The target is a ferric uptake regulator of the Fur family, from an unclassified Hydrogenobaculum.

Target sequence: MKKAFAISKLRELGYKITPQREYVLDLFLNSKEHPSAEALYGMVKERFPYISLSTVYNTLNTLVDIGLAKTIYLEDKTYFDPNMEPHSHFVCEHCGSIYDMEPVSIDLSSVKNDNIARTTSVEVFLYGVCKNCINVKAN

Starting nanobody, numbered sequentially along the chain: QVQLQESGGGLVQPGGSLRLSCAASGSVGRILIMGWYRQAPGKQRELVAAITYPGSTAYADSVKGRFTISRDNAKNTVYLQMNSLKPEDTAVYYCTALLFGSSEDYWGQGTQVTVSS

All structures and effects described here come from computation, and none has been measured by experiment.

## Mutant 1: A58L

The predicted outcome of A58L is a loss of binding. In the starting design, our first baseline, A58 of CDR2 rests against F5 on a target helix. With leucine, no reliable binding pose emerges, which suggests too little room for a larger side chain. The baseline stays.

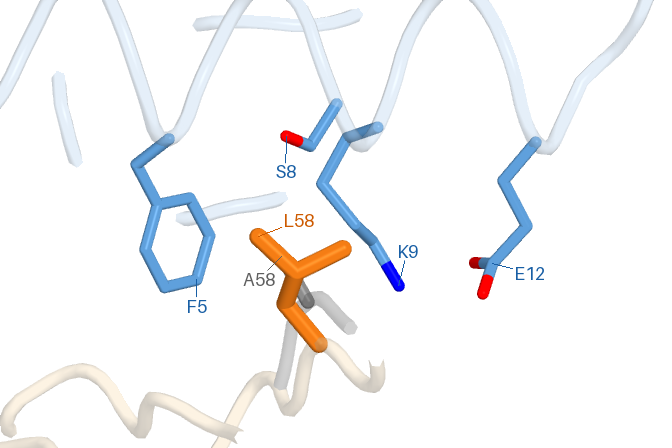
A58L near target F5, S8, K9 and E12, with the old side chain in gray, the new in orange and target residues in blue. In every panel, a dashed line is a polar contact in that particular model; the text counts only contacts that most of the models share.

## Mutant 2: F100Y

F100Y in CDR3 has an essentially neutral influence on predicted binding. Both rings lie against target loop residues M84 and E85, so the added hydroxyl appears tolerated but unhelpful. The baseline keeps F100.

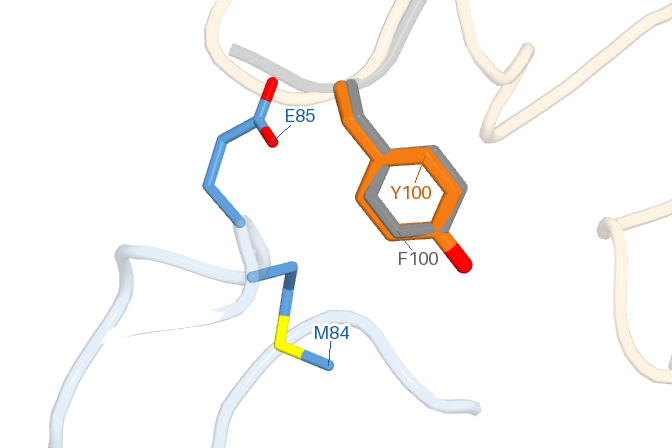
F100Y beside target M84 and E85.

## Mutant 3: I33P and Y59K

Following I33P and Y59K, predicted binding is sharply reduced. In the baseline, I33 of CDR1 contacts target M1, K2 and L68, while the backbone of Y59 in CDR2 hydrogen-bonds to target S8. The mutant has no dependable pose. Proline may distort CDR1 and lose hydrophobic contact, but the two mutations cannot be judged separately. Neither is kept.

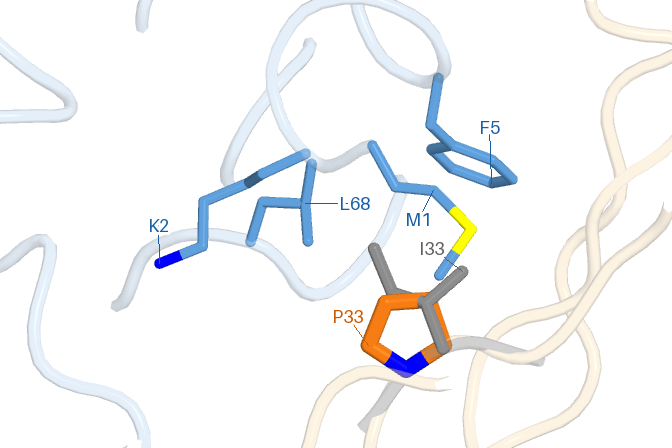
I33P overlaid on the baseline pose, with target M1, K2, F5 and L68.

## Mutant 4: G101A

After G101A, the binder is expected to roughly match the baseline in affinity. Glycine and alanine at this CDR3 position both just graze target E85, so the extra methyl seems to have little to work with. G101 stays.

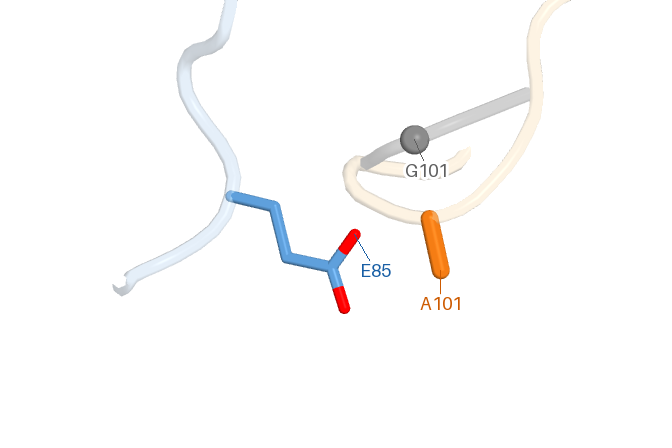
G101A near target E85.

## Mutant 5: S56I, T96V and S103N

The variant carrying S56I, T96V and S103N, modelled with the target, is seemingly a stronger binder. Position 56 in CDR2 still meets target I66, and position 96 in CDR3 still meets target M1. Both trade a hydroxyl-bearing side chain for a hydrocarbon, which plausibly suits these nonpolar partners.

CDR3 position 103 has no consistent contact before or after, and binder L32 loses its contact with target L68. No single mutation can take the credit, and all three enter the baseline.

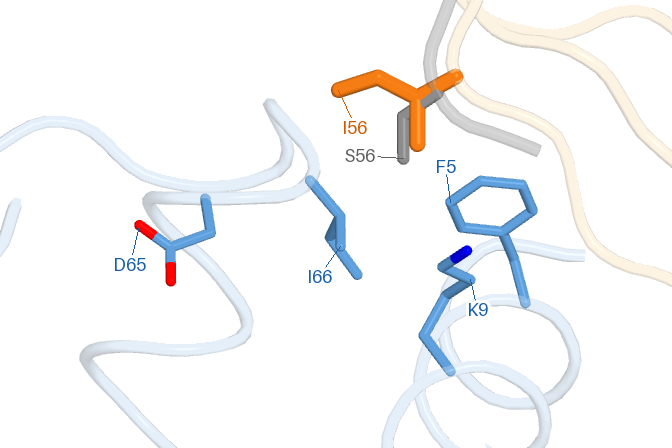
S56I with target F5, K9, D65 and I66.

## Mutant 6: G35R, L98R and D105N

Once G35R, L98R and D105N are in the sequence, predicted affinity is much lower. In the baseline, G35 of CDR1 brushes target M1, and L98 of CDR3 lies against target K2. D105, also in CDR3, contacts M1 and hydrogen-bonds to its backbone.

The mutant cannot be placed reliably. Adding arginines and removing an acid beside the target's positively charged N-terminal region could cause both crowding and repulsion. The baseline is unchanged.

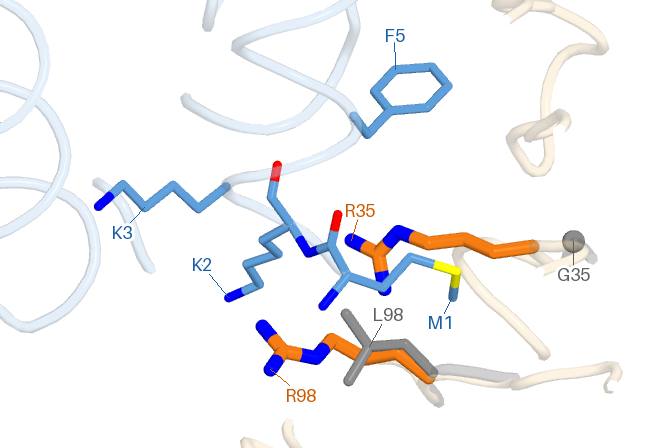
L98R and G35R overlaid on the baseline pose, with target M1, K2, K3 and F5.

## Mutant 7: P54N and L98V

The predicted outcome of P54N with L98V is a gain in binding. CDR2 position 54 makes no lasting contact as either residue, while V98 touches target M1 as well as K2. Elsewhere, binder L32 regains target L68, binder I56 reaches target F5, and the backbone of binder S102 hydrogen-bonds to target K2.

A shorter side chain at 98, or a freer backbone at 54, may let the loops settle more closely. Both mutations join the baseline.

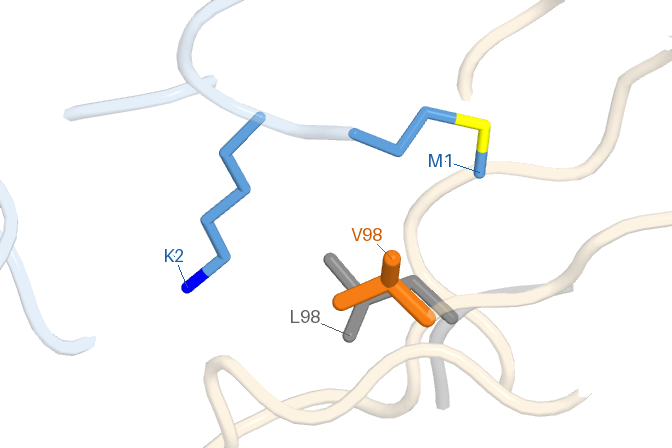
L98V beside target M1 and K2.

## Mutant 8: G35P and F100L

G35P with F100L strongly disfavors binding in the prediction. Baseline G35 is only just in reach of target M1, while F100 covers target M84 and E85. No trustworthy pose remains. Proline could disrupt the strand around position 35, and leucine lacks the flat ring shared by phenylalanine and tyrosine. Either could be responsible, and both are dropped.

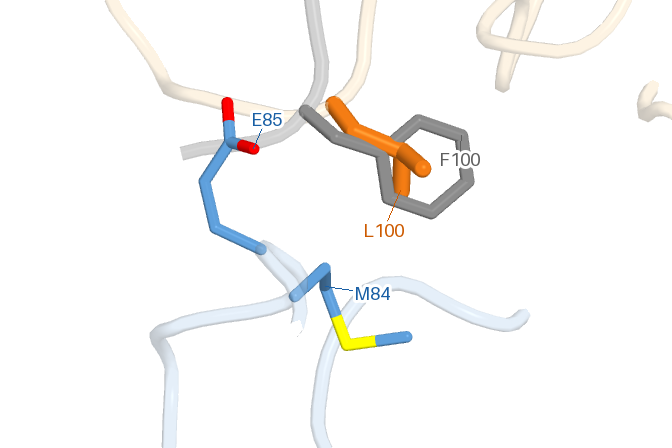
F100L near target M84 and E85.

## Mutant 9: I56V and N103D

Following I56V and N103D, predicted binding is reduced. Valine keeps the contacts with target F5 and I66, though it offers less surface. In the current baseline, N103 now hydrogen-bonds to target K2, N30 and the backbone of L29. Aspartate replaces this network with salt bridges to target K2 and K32.

Salt bridges are no guarantee of improvement, since charged groups pay to shed water. The smaller valine may also contribute to the loss. The baseline stays.

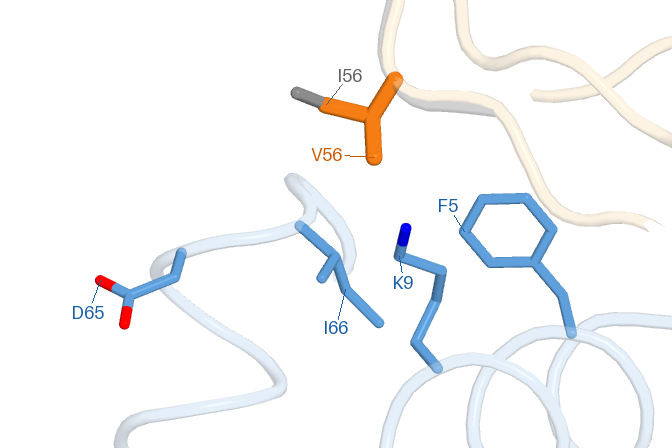
I56V with target F5, K9, D65 and I66.

## Mutant 10: G35Y and A58G

After G35Y and A58G, the binder is expected to have far less affinity than the baseline. Tyrosine puts a large ring where glycine skimmed target M1, and glycine at 58 removes the methyl that met target F5. The pose becomes uncertain, perhaps through crowding at one site, a gap at the other, or both. Neither mutation is retained.

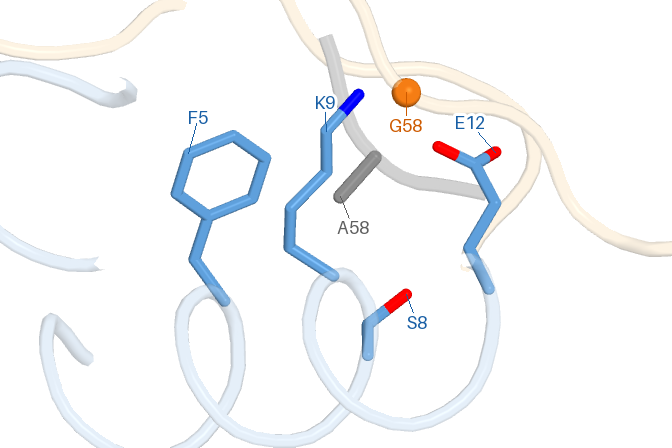
A58G near target F5, S8, K9 and E12.

## Mutant 11: Y53N, A58Q and N103E

Modelled with the target, the variant with Y53N, A58Q and N103E is seemingly a much weaker binder. In the baseline, Y53 of CDR2 lightly touches target G67 and M84, A58 meets target F5, and N103 bonds to target K2, L29 and N30. The mutant gives no convincing pose. Glutamine may be too large at 58, as leucine appeared to be, though it is not tested alone. The baseline holds.

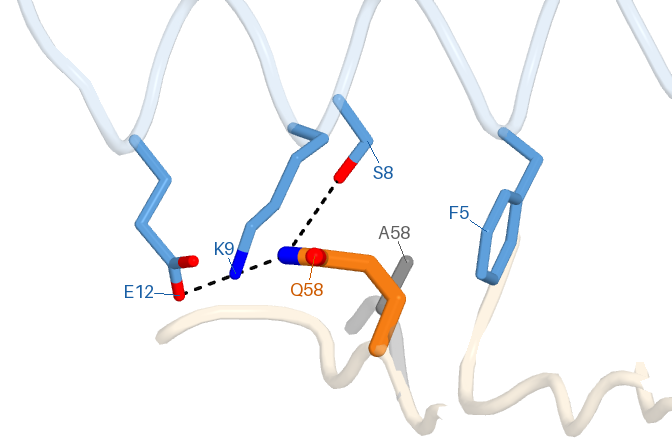
A58Q near target F5, S8, K9 and E12.

## Mutant 12: N103E

Once N103E alone is in the sequence, predicted affinity is lower. The hydrogen bonds to target K2, L29 and N30 give way to glancing contact with target N30 and K32. Like aspartate, glutamate lacks the amide NH2 needed to donate to a backbone carbonyl, which may explain the loss.

The drop is smaller than in mutant 11, suggesting that Y53N, A58Q or both add harm there. N103 stays.

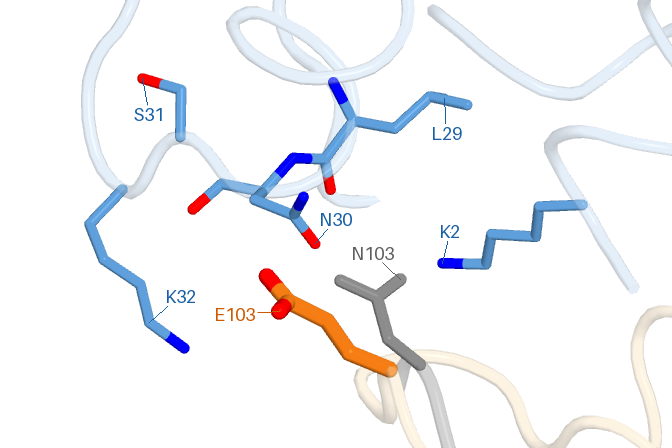
N103E with target K2, L29, N30, S31 and K32.

## Mutant 13: T52A

The predicted outcome of T52A is a gain in binding. Alanine preserves this CDR2 position's contact with target F5, and its neighbors engage more fully. Binder Y53 now rests on target G67, N54 hydrogen-bonds to the backbone of target I66, and I56 reaches target K9. Trimming the threonine probably lets the loop sit closer. T52A enters the baseline.

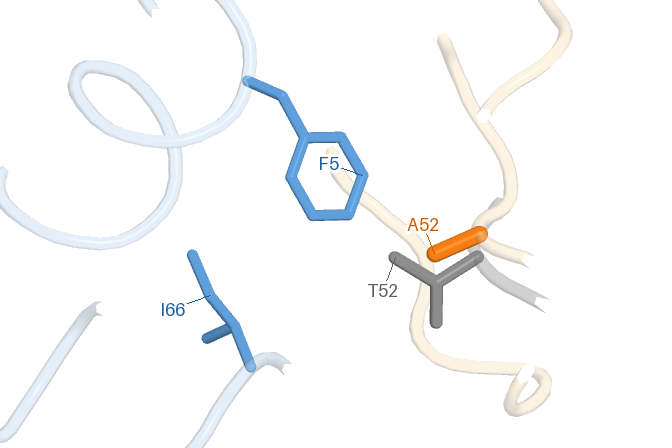
T52A beside target F5 and I66.

## Mutant 14: S102E

S102E in CDR3 has little influence on predicted binding. An acid near target K2 might look attractive, but the hydrogen bond uses the binder's backbone, which serine and glutamate supply equally. No salt bridge appears, and the baseline keeps S102.

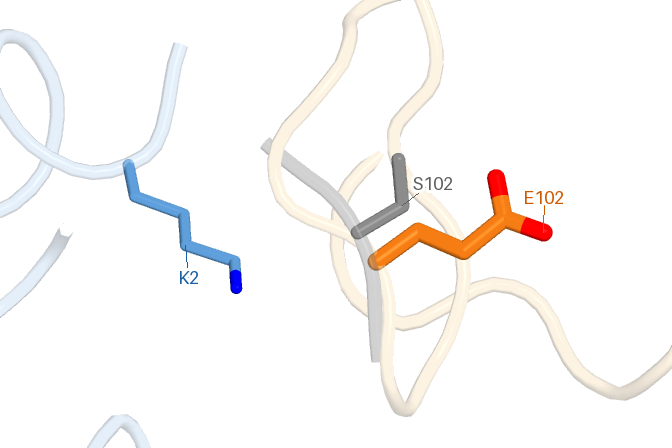
S102E near target K2.

## Mutant 15: T57I and S102E

Following T57I and S102E, predicted binding is practically unaltered. Position 57 in CDR2 keeps its backbone hydrogen bond to target K9, as does position 102 to target K2. Binder A58 loses a contact with K9, and binder N103 its bond to target N30, without evident cost. The pair is not adopted.

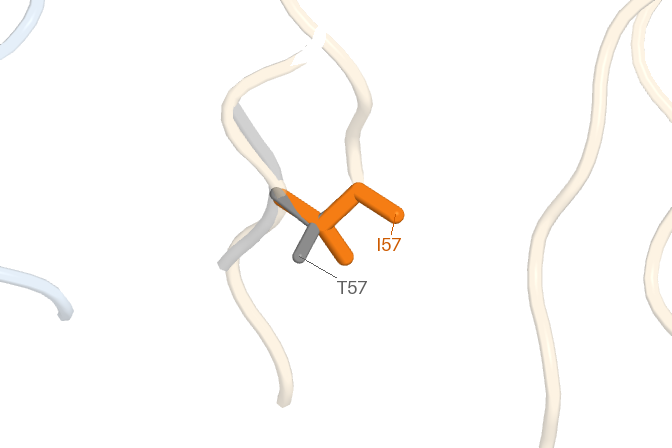
T57I, with no target residue close enough to be drawn.

## Mutant 16: T57I

After T57I alone, expected affinity is on a par with the baseline. The backbone bond to target K9 persists, so the side chain seems to matter little. Together with mutant 14, this argues against opposing effects cancelling in mutant 15. T57 stays.

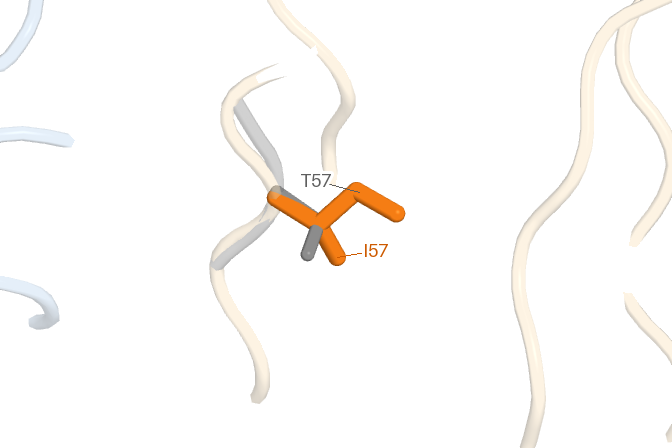
T57I as a single mutation, with no target residue within drawing range.

## What the predictions favor

The best design is mutant 13, which carries T52A, P54N, S56I, T96V, L98V and S103N. It has a confidently modelled interface and is predicted to bind far better than the starting nanobody.

Final sequence: QVQLQESGGGLVQPGGSLRLSCAASGSVGRILIMGWYRQAPGKQRELVAAIAYNGITAYADSVKGRFTISRDNAKNTVYLQMNSLKPEDTAVYYCVAVLFGSNEDYWGQGTQVTVSS

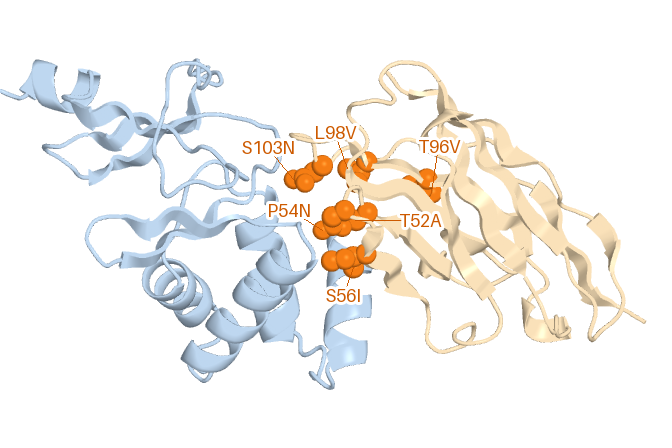
The whole final complex, with the target in pale blue, the binder in pale orange and side chains that differ from the start as orange spheres.

The predictions favor a close, largely nonpolar fit around the target's N-terminus and first helix. Binder I33, Y37, V96 and V98 gather around target M1, and D105 bonds to its backbone. Target F5 is met by alanines at binder positions 50, 52 and 58, along with I33 and I56. Small side chains appear to suit 52 and 58, while isoleucine at 56 spans target F5, K9 and I66.

Around this core, binder L32 and I33 cover target L68, and either aromatic ring tried at 100 serves against target M84 and E85. A neutral amide is preferred at 103, where it bonds to target K2, L29 and N30. The final model also pairs binder R30 with target E85 and binder K64 with target E12, though neither salt bridge is tested by mutation. Positions 57 and 102 bond through their backbones and, like 101, tolerate the substitutions tried.

The predictions argue against extra bulk at 58 and an acid at 103. With less certainty, because these mutations only come in combinations, they also discourage replacing G35, putting proline at 33, removing the ring at 100, or adding positive charge near target M1 and K2.